# Shaping a nanobody against a bacterial DUF4258 protein

The surface this nanobody covers lies mostly near the N-terminus of a bacterial DUF4258 domain-containing protein, where a loop and short helices present oily side chains bordered by charges.

Target sequence: MDEYEFKIHSFDLLEERKIPKEWIFNTLNLPDKIEYNDDNTVHYIKTILEFGNRYLRVVVNPATKPKKIITFFFDRRIKEI

Starting nanobody: QVQLVESGGGLVQAGGSLRLSCAASGYTSGIIIYGWFRQAPGKEREGVAAMNIGSGRPQYADSVKGRFTISRDKGKNTVYLQMDSLKPEDTATYYCAAIYDDSGGYFSVQWGQGTQVTVSS

Predicted complex (target, then binder):
Amino acid sequence: MDEYEFKIHSFDLLEERKIPKEWIFNTLNLPDKIEYNDDNTVHYIKTILEFGNRYLRVVVNPATKPKKIITFFFDRRIKEI
Amino acid sequence: QVQLVESGGGLVQAGGSLRLSCAASGYTSGIIIYGWFRQAPGKEREGVAAMNIGSGRPQYADSVKGRFTISRDKGKNTVYLQMDSLKPEDTATYYCAAIYDDSGGYFSVQWGQGTQVTVSS
């Protein structure tokens, strides 16, 4: 999956912190949790051991093939998966 | 590396129009999305418009929808912001931005230096 449909808010998120693409694709391929949201997005969540066990959330639009990555960020709201 | 240079700012009366240009150079093959942002004095920078290169689908802030149009010259690495029906509230420094794949395994954001738009009543 190498397709992107980034949003205006992706600019601020990416400027705040660079996130290795490897972490994003590992989250998509081997997530610790998958959430199916009411807005028709799918959220893939993985604990990133290399980054203090922080939780990476990758948000995907599943309606196209290949699926499109919308955004990604470290979700500080998550306490445990 | 990507470089972005904005042009087309200026002073215009309310109700008028301006067209901003953003010329991209350098590692432009890695660009994924262009964006236009603006910042008025004392306010936070806000997103105005964006366009993903792949889909060509535009996005707009609610405050400019129907008045501003983002477009791209397919033969050049140039993105435009057509601003119609301008209001004094549109007065700001306008920045072009791009997200690109930096070939080192990251996504990176590049900003232009900005161009001033002043809308008088």

All structures and binding outcomes here are computed, and none has been measured. Numbering is sequential along each chain, without an antibody scheme. Residues named below 30 are the target's, and higher ones are the binder's unless marked otherwise. Each variant is compared with the parent, the best design so far.

## 1. Positions 55, 105, 107 and 108

Problem: Ser55, Gly105 and Ser108 hydrogen-bond to the target's Glu5, Lys21 and Lys18, respectively, while Phe107 covers a patch including Tyr4, Phe6, Leu14 and Ile24. Assume alanine in place of Ser55, serine in place of Gly105, leucine in place of Phe107 and arginine in place of Ser108. Is binding predicted to drop?

Solution: Yes, it is predicted to drop. Ser105 keeps the backbone bond, but the bonds to Glu5 and Lys18 vanish and Leu107 covers less. These losses may add up.

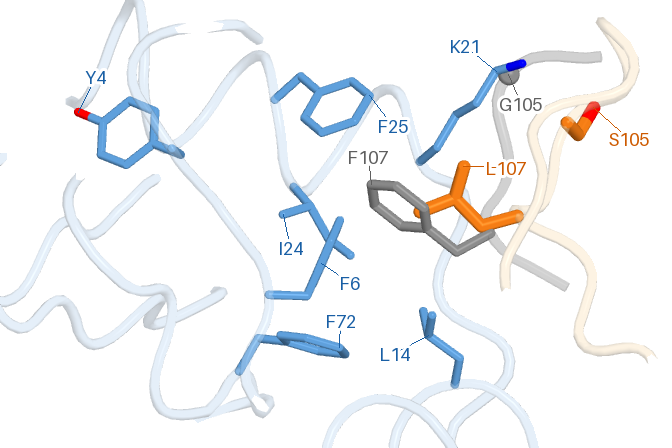
Leucine in place of Phe107 and serine in place of Gly105 near the target's Phe6, Leu14 and Lys21, with old side chains gray, new ones orange and target residues blue. Each close-up shows one of several predicted models, with close polar atoms joined by dashes; some don't hold up in repeat predictions, and the text doesn't count them.

## 2. Positions 55 and 107

Problem: With leucine in place of both Ser55, which bonds to Glu5, and Phe107, on the oily patch, is the prediction gain, loss or neutral?

Solution: A large predicted loss. Leu55 shifts to the target's Thr64, and Leu107 misses Tyr4 and Phe6. A looser grip on the target's N-terminal loop may be responsible.

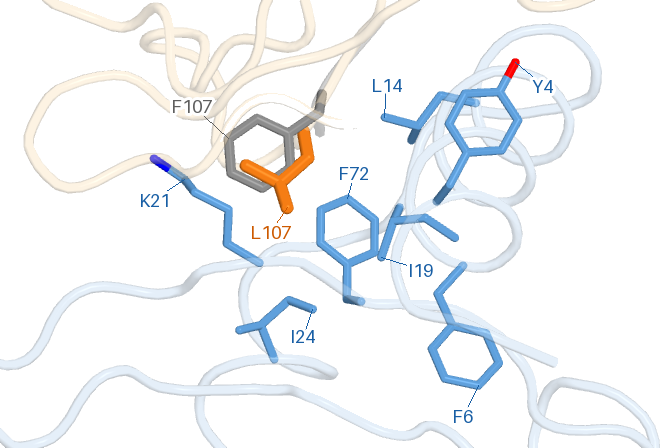
Leucine in place of Phe107, with the target's Tyr4, Phe6 and Leu14.

## 3. Positions 98 and 109

Problem: In CDR3, Ala98 grazes the target's Phe11 and Val109 rests on Leu14. Is a variant with isoleucine in place of Ala98 and alanine in place of Val109 predicted to bind more strongly?

Solution: Yes, it is predicted to bind more strongly and becomes the parent. The edited positions keep their contacts, while Phe107 gains a backbone bond to Ile19 and Trp111 reaches Phe11. CDR3 may settle better, despite losing some other contacts.

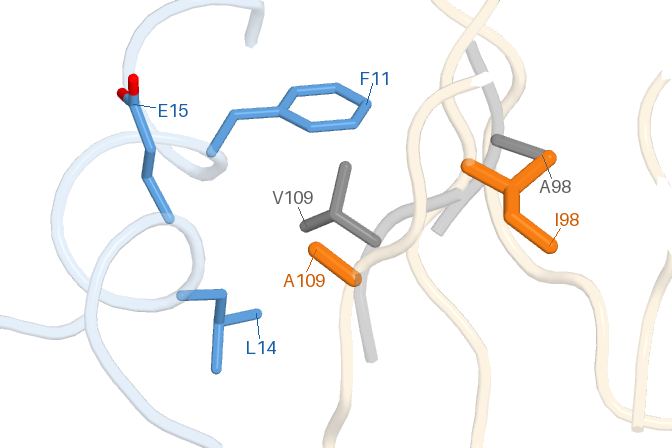
Alanine in place of Val109 and isoleucine in place of Ala98, with the target's Phe11 and Leu14.

## 4. Positions 32 and 102

Problem: Ile32 lies against the target's Tyr4 and Phe6, and Asp102 skims Lys18. Is predicted binding impaired by tyrosine in place of Ile32 and lysine in place of Asp102?

Solution: Yes, the predicted impairment is severe, and no reliable pose emerges. Tyrosine might crowd the loop, or the new lysine might repel Lys18.

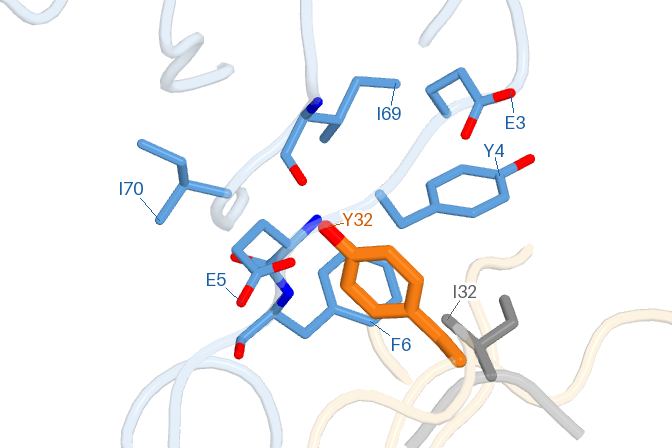
Tyrosine in place of Ile32, laid onto the parent's pose near the target's Tyr4 and Phe6.

## 5. Positions 98, 101, 105 and 108

Problem: Asp101 forms a salt bridge with the target's Lys21, which Gly105 also bonds. Ile98 brushes Phe11, and Ser108 brushes Leu14 and Lys18. How does predicted binding shift with leucine in place of Ile98, phenylalanine in place of Asp101, serine in place of Gly105 and aspartate in place of Ser108?

Solution: The prediction shifts sharply downward. Asp108 meets Lys18 and Phe101 still touches Lys21, but a neutral ring cannot supply the salt bridge, a plausible cost.

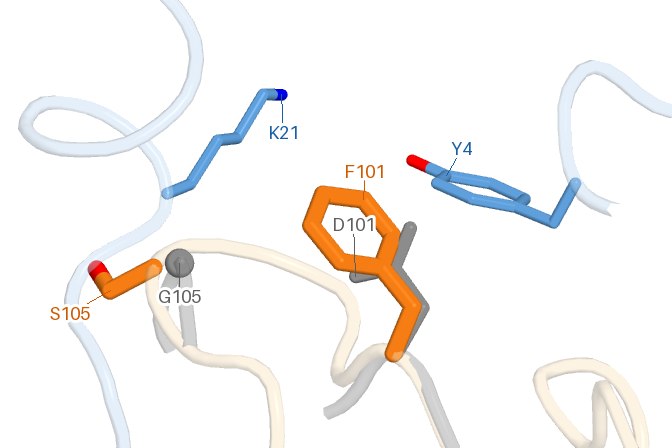
Serine in place of Gly105 and phenylalanine in place of Asp101, with the target's Tyr4 and Lys21.

## 6. Positions 52 and 107

Problem: Asn52 touches the target's Glu5 and bonds to Phe6's backbone, while Phe107 reaches Tyr4 and Leu14. Given aspartate in place of Asn52 and tyrosine in place of Phe107, is binding expected to fall?

Solution: Yes, it is expected to fall steeply. Tyr107 leaves Tyr4 and Leu14, and CDR2 releases Glu5, perhaps because Asp52 brings a like charge.

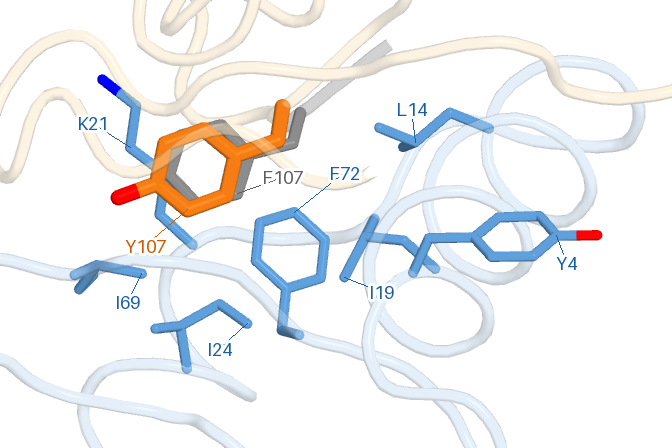
Tyrosine in place of Phe107, with the target's Tyr4, Leu14 and Phe72.

## 7. Positions 33, 59, 105 and 106

Problem: Ile33 contacts the target's Phe6 and Phe11, Gln59 bonds to the Phe6 and Ile8 backbone, and Gly105 and Tyr106 line Lys18 through Lys21. Do leucine in place of Ile33, tyrosine in place of Gln59 and Gly105, and valine in place of Tyr106 give a predicted gain, loss or neither?

Solution: A heavy predicted loss. The nanobody docks differently, with Leu33 at Phe25 and Tyr59 at Glu22, suggesting the original fit is disrupted.

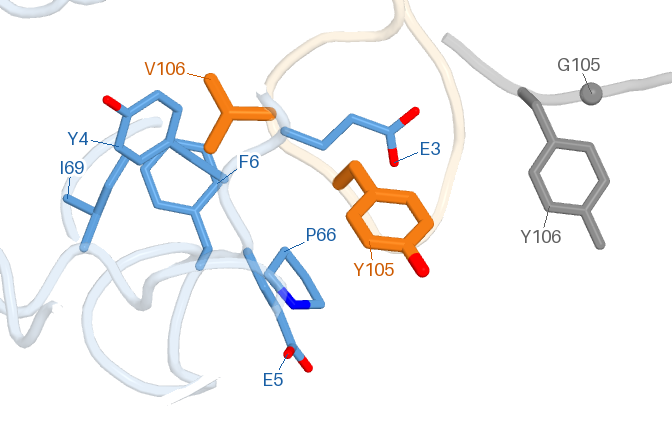
Valine in place of Tyr106 and tyrosine in place of Gly105, with the old binder laid onto the new pose near the target's Tyr4 and Phe6.

## 8. Positions 33, 97, 99 and 108

Problem: Ile33, Ala97 and Ile99 surround the target's Phe11, Ile99 also reaches Ser10 and Leu14, and Ser108 grazes Lys18. Do leucine in place of Ile33, isoleucine in place of Ala97, phenylalanine in place of Ile99 and asparagine in place of Ser108 strengthen predicted binding?

Solution: No, modelled binding is much weaker. Phe99 finds the target's Phe72 but leaves Ser10 and Leu14, and Leu33 loses Phe6. Extra bulk may distort this cluster.

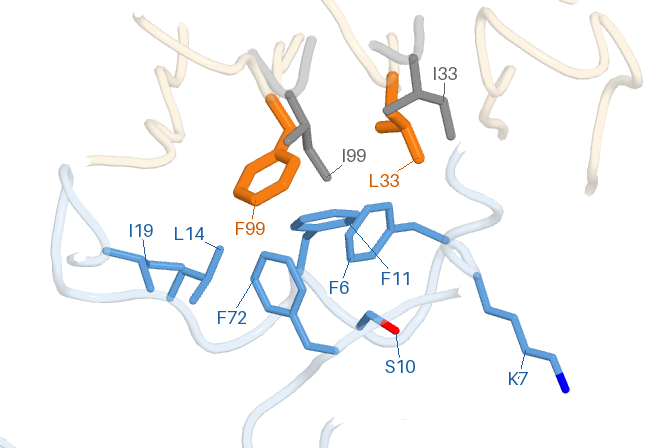
Phenylalanine in place of Ile99 and leucine in place of Ile33, with the target's Phe6, Phe11 and Leu14.

## 9. Positions 33, 59, 107 and 108

Problem: Ile33 touches the target's Phe6 and Phe11, Gln59 bonds to the nearby backbone, Phe107 covers the oily patch and Ser108 skims Lys18. Is predicted binding impaired by tyrosine in place of Ile33, glutamate in place of Gln59, leucine in place of Phe107 and alanine in place of Ser108?

Solution: Not at all; it is predicted to improve, and this becomes the parent. Tyr33 keeps both aromatic contacts and bonds to the Lys7 and Ile8 backbone. Glu59 still bonds to Ile8, Leu107 retains most of the patch, and Asp102 pairs with Lys18. Tyrosine's ring and hydroxyl plausibly suit an oily site edged by exposed backbone, though no edit is isolated.

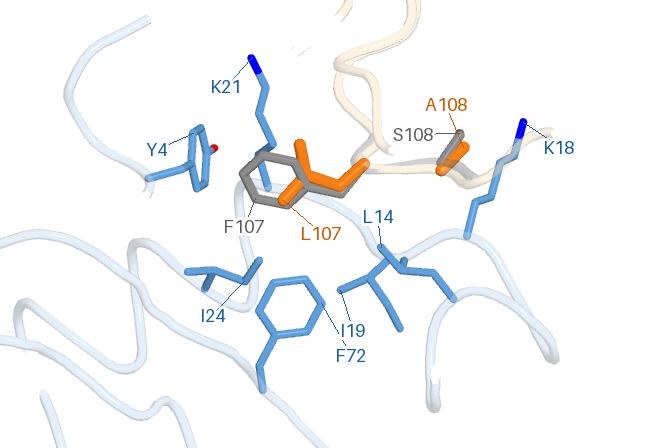
Leucine in place of Phe107 and alanine in place of Ser108, with the target's Tyr4, Lys18 and Ile24.

## 10. Positions 52 and 99

Problem: Asn52 bonds to the target's Phe6 backbone, and Ile99 sits among Phe6, Phe11 and Leu14. Which way does predicted binding move with valine in place of Asn52 and methionine in place of Ile99?

Solution: The prediction moves far downward. Met99 keeps the same partners, but valine cannot make the hydrogen bond, which probably loosens the loop.

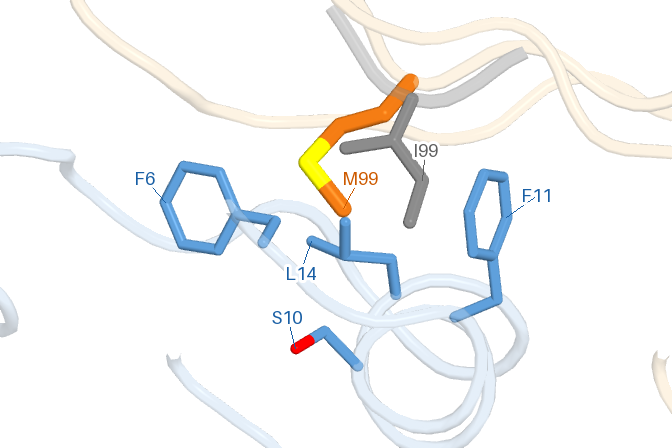
Methionine in place of Ile99, with the target's Phe6, Phe11 and Leu14.

## 11. Positions 33, 35, 105 and 107

Problem: Tyr33 grips the target's Phe6 through Ile8, Gly35 brushes Phe11, and Gly105 and Leu107 meet Lys21. Assume glycine in place of Tyr33, serine in place of Gly35, arginine in place of Gly105 and phenylalanine in place of Leu107. Is binding predicted to drop?

Solution: Yes, the predicted drop is large, with no dependable docking. Removing the tyrosine ring may leave a hollow.

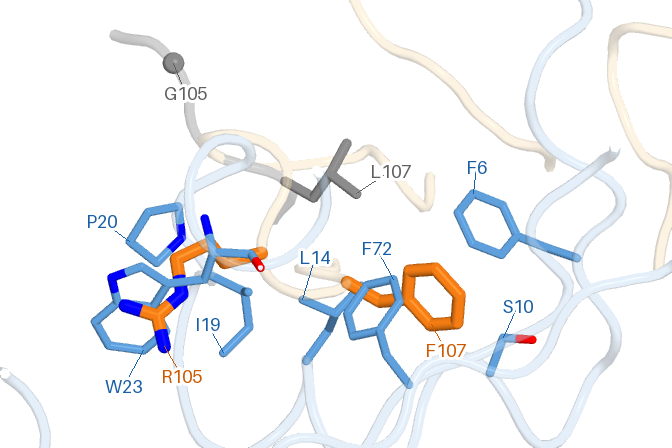
Phenylalanine in place of Leu107 and arginine in place of Gly105, laid onto the parent's pose near the target's Leu14 and Ile19.

## 12. Positions 98 and 107

Problem: Ile98 grazes the target's Phe11, while Leu107 touches Tyr4 and Ile24 and bonds to Ile19's backbone. Is leucine in place of Ile98 with phenylalanine in place of Leu107 a predicted gain, loss or neutral?

Solution: A large predicted loss. Phe107 reaches Phe6 and Phe25 but loses Tyr4 and the Ile19 bond, and Asn52 loses its backbone bond. Either edit could be unsettling the interface.

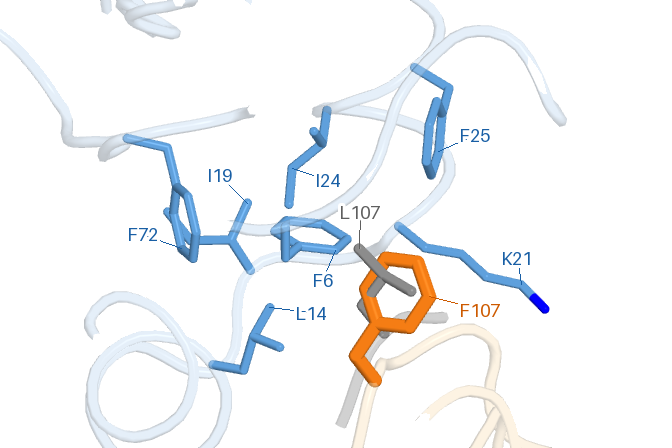
Phenylalanine in place of Leu107, with the target's Phe6, Ile19 and Phe25.

## 13. Positions 32, 33, 99 and 105

Problem: Ile32, Tyr33 and Ile99 enclose the target's Phe6, and Gly105 bonds to Lys21. Is stronger binding predicted with asparagine in place of Ile32, glutamine in place of Tyr33, serine in place of Ile99 and arginine in place of Gly105?

Solution: No, predicted binding is far weaker and the pose uncertain. Polar side chains probably cover these aromatic residues poorly.

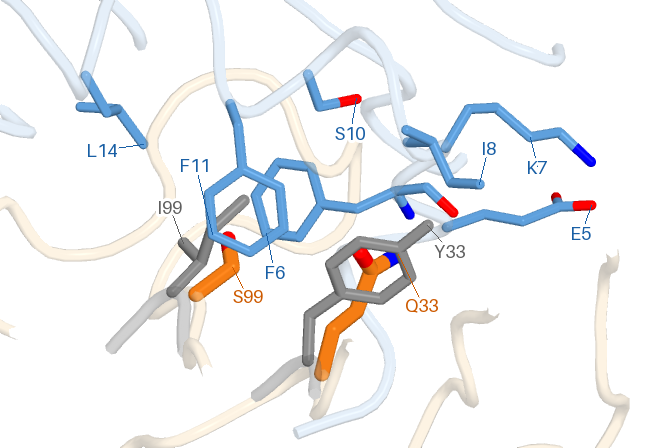
Glutamine in place of Tyr33 and serine in place of Ile99, laid onto the parent's pose near the target's Phe6 and Phe11.

## 14. Positions 33, 52, 107 and 108

Problem: Tyr33 and Asn52 hold the target's N-terminal loop, Leu107 touches Ile24, and Ala108 skims Lys18. Does predicted binding suffer with alanine in place of Tyr33, aspartate in place of Asn52, phenylalanine in place of Leu107 and serine in place of Ala108?

Solution: Yes, it is predicted to suffer badly. Asp52 keeps the backbone bond, but Ala33 scarcely reaches Phe6 and Phe11, and Asp102's salt bridge disappears. Both losses may contribute.

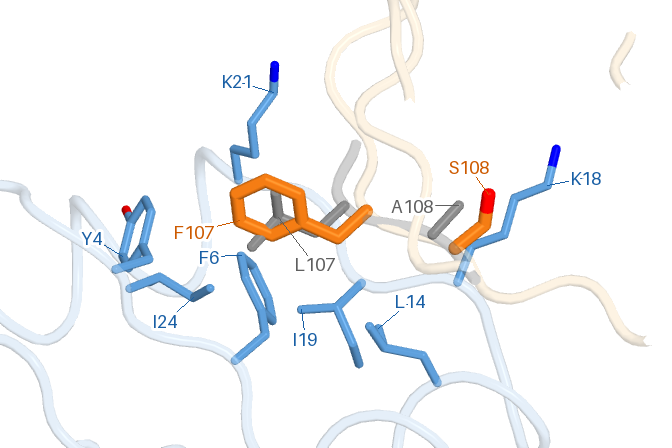
Phenylalanine in place of Leu107 and serine in place of Ala108, with the target's Leu14, Lys18 and Ile24.

## 15. Positions 32, 99, 105 and 106

Problem: Ile32 and Ile99 touch the target's Phe6, Gly105 bonds to Lys21, and Tyr106 lies along Lys18 through Pro20. How does predicted binding shift with leucine in place of Ile32, valine in place of Ile99, and serine in place of Gly105 and Tyr106?

Solution: The prediction shifts well downward. Leu32 disengages, Val99 misses Phe6, and Ser106 only brushes the target, so thinner packing is the likely cause.

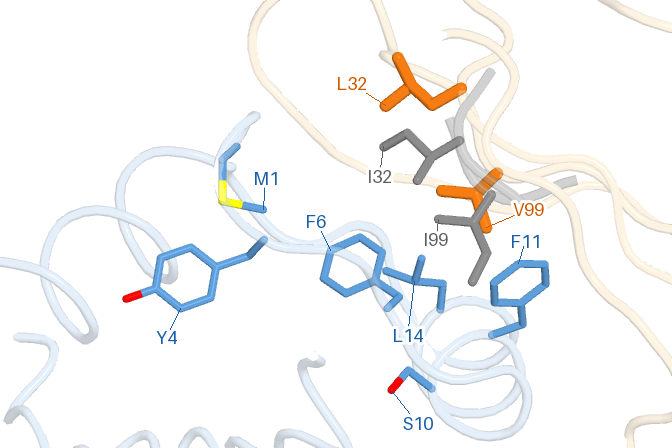
Valine in place of Ile99 and leucine in place of Ile32, with the target's Tyr4, Phe6 and Phe11.

## 16. Positions 102, 106, 107 and 108

Problem: Asp102 pairs with the target's Lys18, Ala108 grazes it, and Tyr106 and Leu107 meet Ile19. Given asparagine in place of Asp102, serine in place of Tyr106, isoleucine in place of Leu107 and arginine in place of Ala108, is binding expected to fall?

Solution: Yes, it is expected to fall sharply, and no trustworthy pose results. Losing an acid and adding a base near Lys18 may contribute.

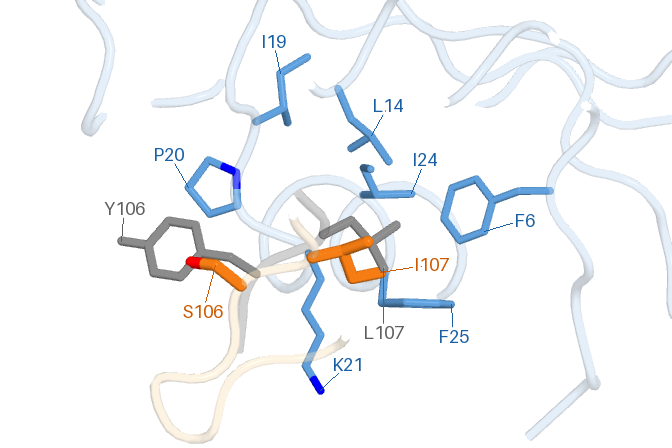
Isoleucine in place of Leu107 and serine in place of Tyr106, with the target's Ile19, Pro20 and Lys21.

## 17. Positions 33, 52, 98 and 107

Problem: Tyr33 and Asn52 bond to the target's backbone, Ile98 brushes Phe11, and Leu107 spans Tyr4 and Ile24. Do alanine in place of Tyr33 and Ile98, aspartate in place of Asn52 and phenylalanine in place of Leu107 give a predicted gain, loss or neither?

Solution: A major predicted loss. Phe107 matches leucine's contacts, so suspicion falls more on the backbone bonds now missing at 33 and 52.

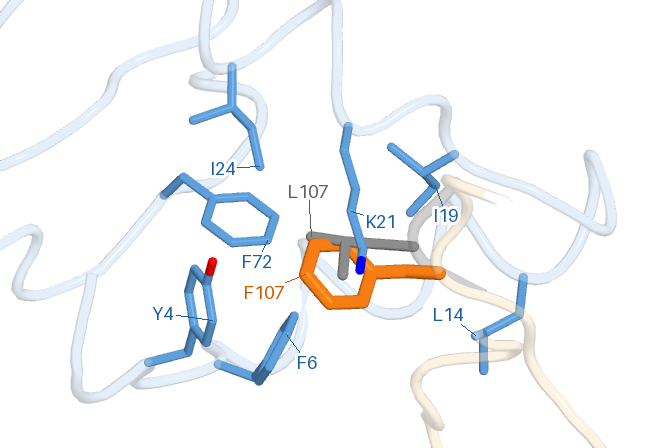
Phenylalanine in place of Leu107, with the target's Tyr4, Ile24 and Phe72.

## 18. Positions 33 and 59

Problem: Tyr33 and Glu59 both touch the target's Lys7 and bond to Ile8's backbone. Do isoleucine in place of Tyr33 and leucine in place of Glu59 strengthen predicted binding?

Solution: No, computed binding is much weaker. Ile33 retains only Phe11, and Leu59 meets Tyr4 and Lys7. Neither side chain can hydrogen-bond, probably leaving that backbone unsatisfied.

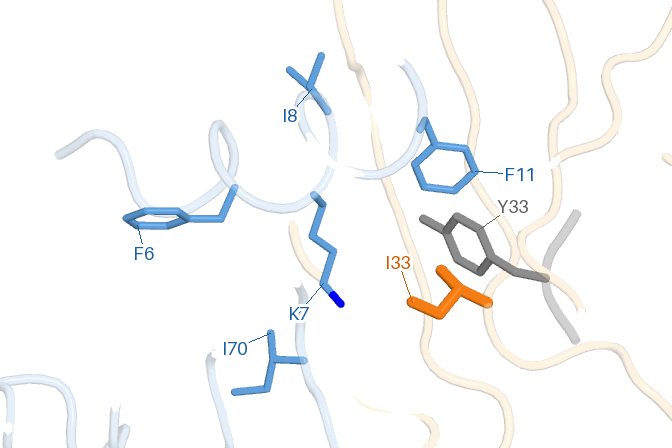
Isoleucine in place of Tyr33, with the target's Lys7, Ile8 and Phe11.

## 19. Positions 33, 52, 106 and 107

Problem: Tyr33 and Asn52 contact the target's Phe6, while Tyr106 and Leu107 contact Ile19. Is predicted binding impaired by leucine in place of Tyr33 and Asn52, valine in place of Tyr106 and isoleucine in place of Leu107?

Solution: Yes, the predicted impairment is large, with no convincing pose. Oily replacements may be unable to offset the lost rings and hydrogen bonds.

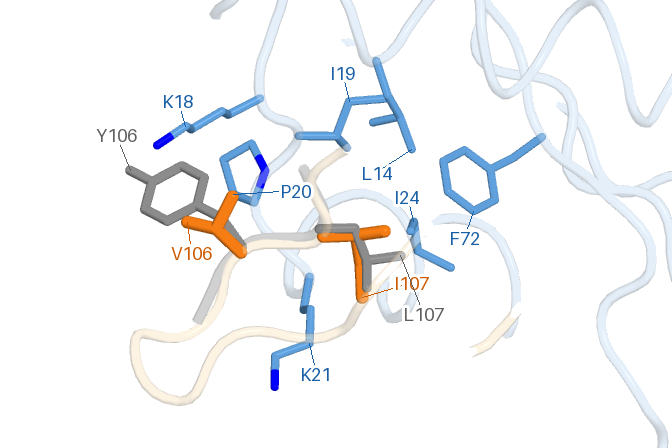
Isoleucine in place of Leu107 and valine in place of Tyr106, with the target's Ile19, Pro20 and Ile24.

## What this target wants

Variant 9 is the best design, with a confidently modelled interface and stronger predicted binding than the start. It carries Ile98 and Ala109 from variant 3, plus Tyr33, Glu59, Leu107 and Ala108.

Final sequence: QVQLVESGGGLVQAGGSLRLSCAASGYTSGIIYYGWFRQAPGKEREGVAAMNIGSGRPEYADSVKGRFTISRDKGKNTVYLQMDSLKPEDTATYYCAIIYDDSGGYLAAQWGQGTQVTVSS

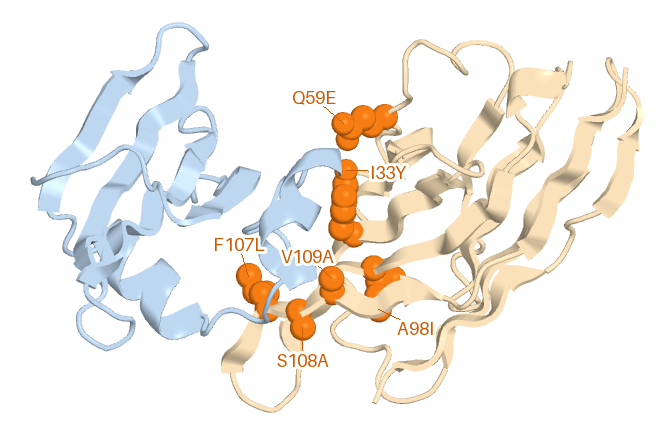
The final complex, with the target pale blue, the binder pale orange and side chains that differ from the start as orange spheres.

Because edits come in groups, single-position preferences are inferences. The predictions favor a snug hydrophobic cover over the target's Tyr4, Phe6, Ile8, Phe11 and Leu14, supplied by the binder's Ile32, Tyr33, Phe37, Ile99 and a small Ala109. They also favor side chains at 33, 52 and 59 that hydrogen-bond to the backbone from Phe6 to Ile8.

In CDR3, the favored pattern is acids at 101 and 102 facing Lys21 and Lys18, glycine at 105, and tyrosine at 106 along Pro20. Leucine at 107 suits the final design, although it also appears in variants predicted to be weaker. The predictions argue against stripping those hydrogen bonds, shrinking the hydrophobic cover or making it polar, and putting positive charge near the target's lysines.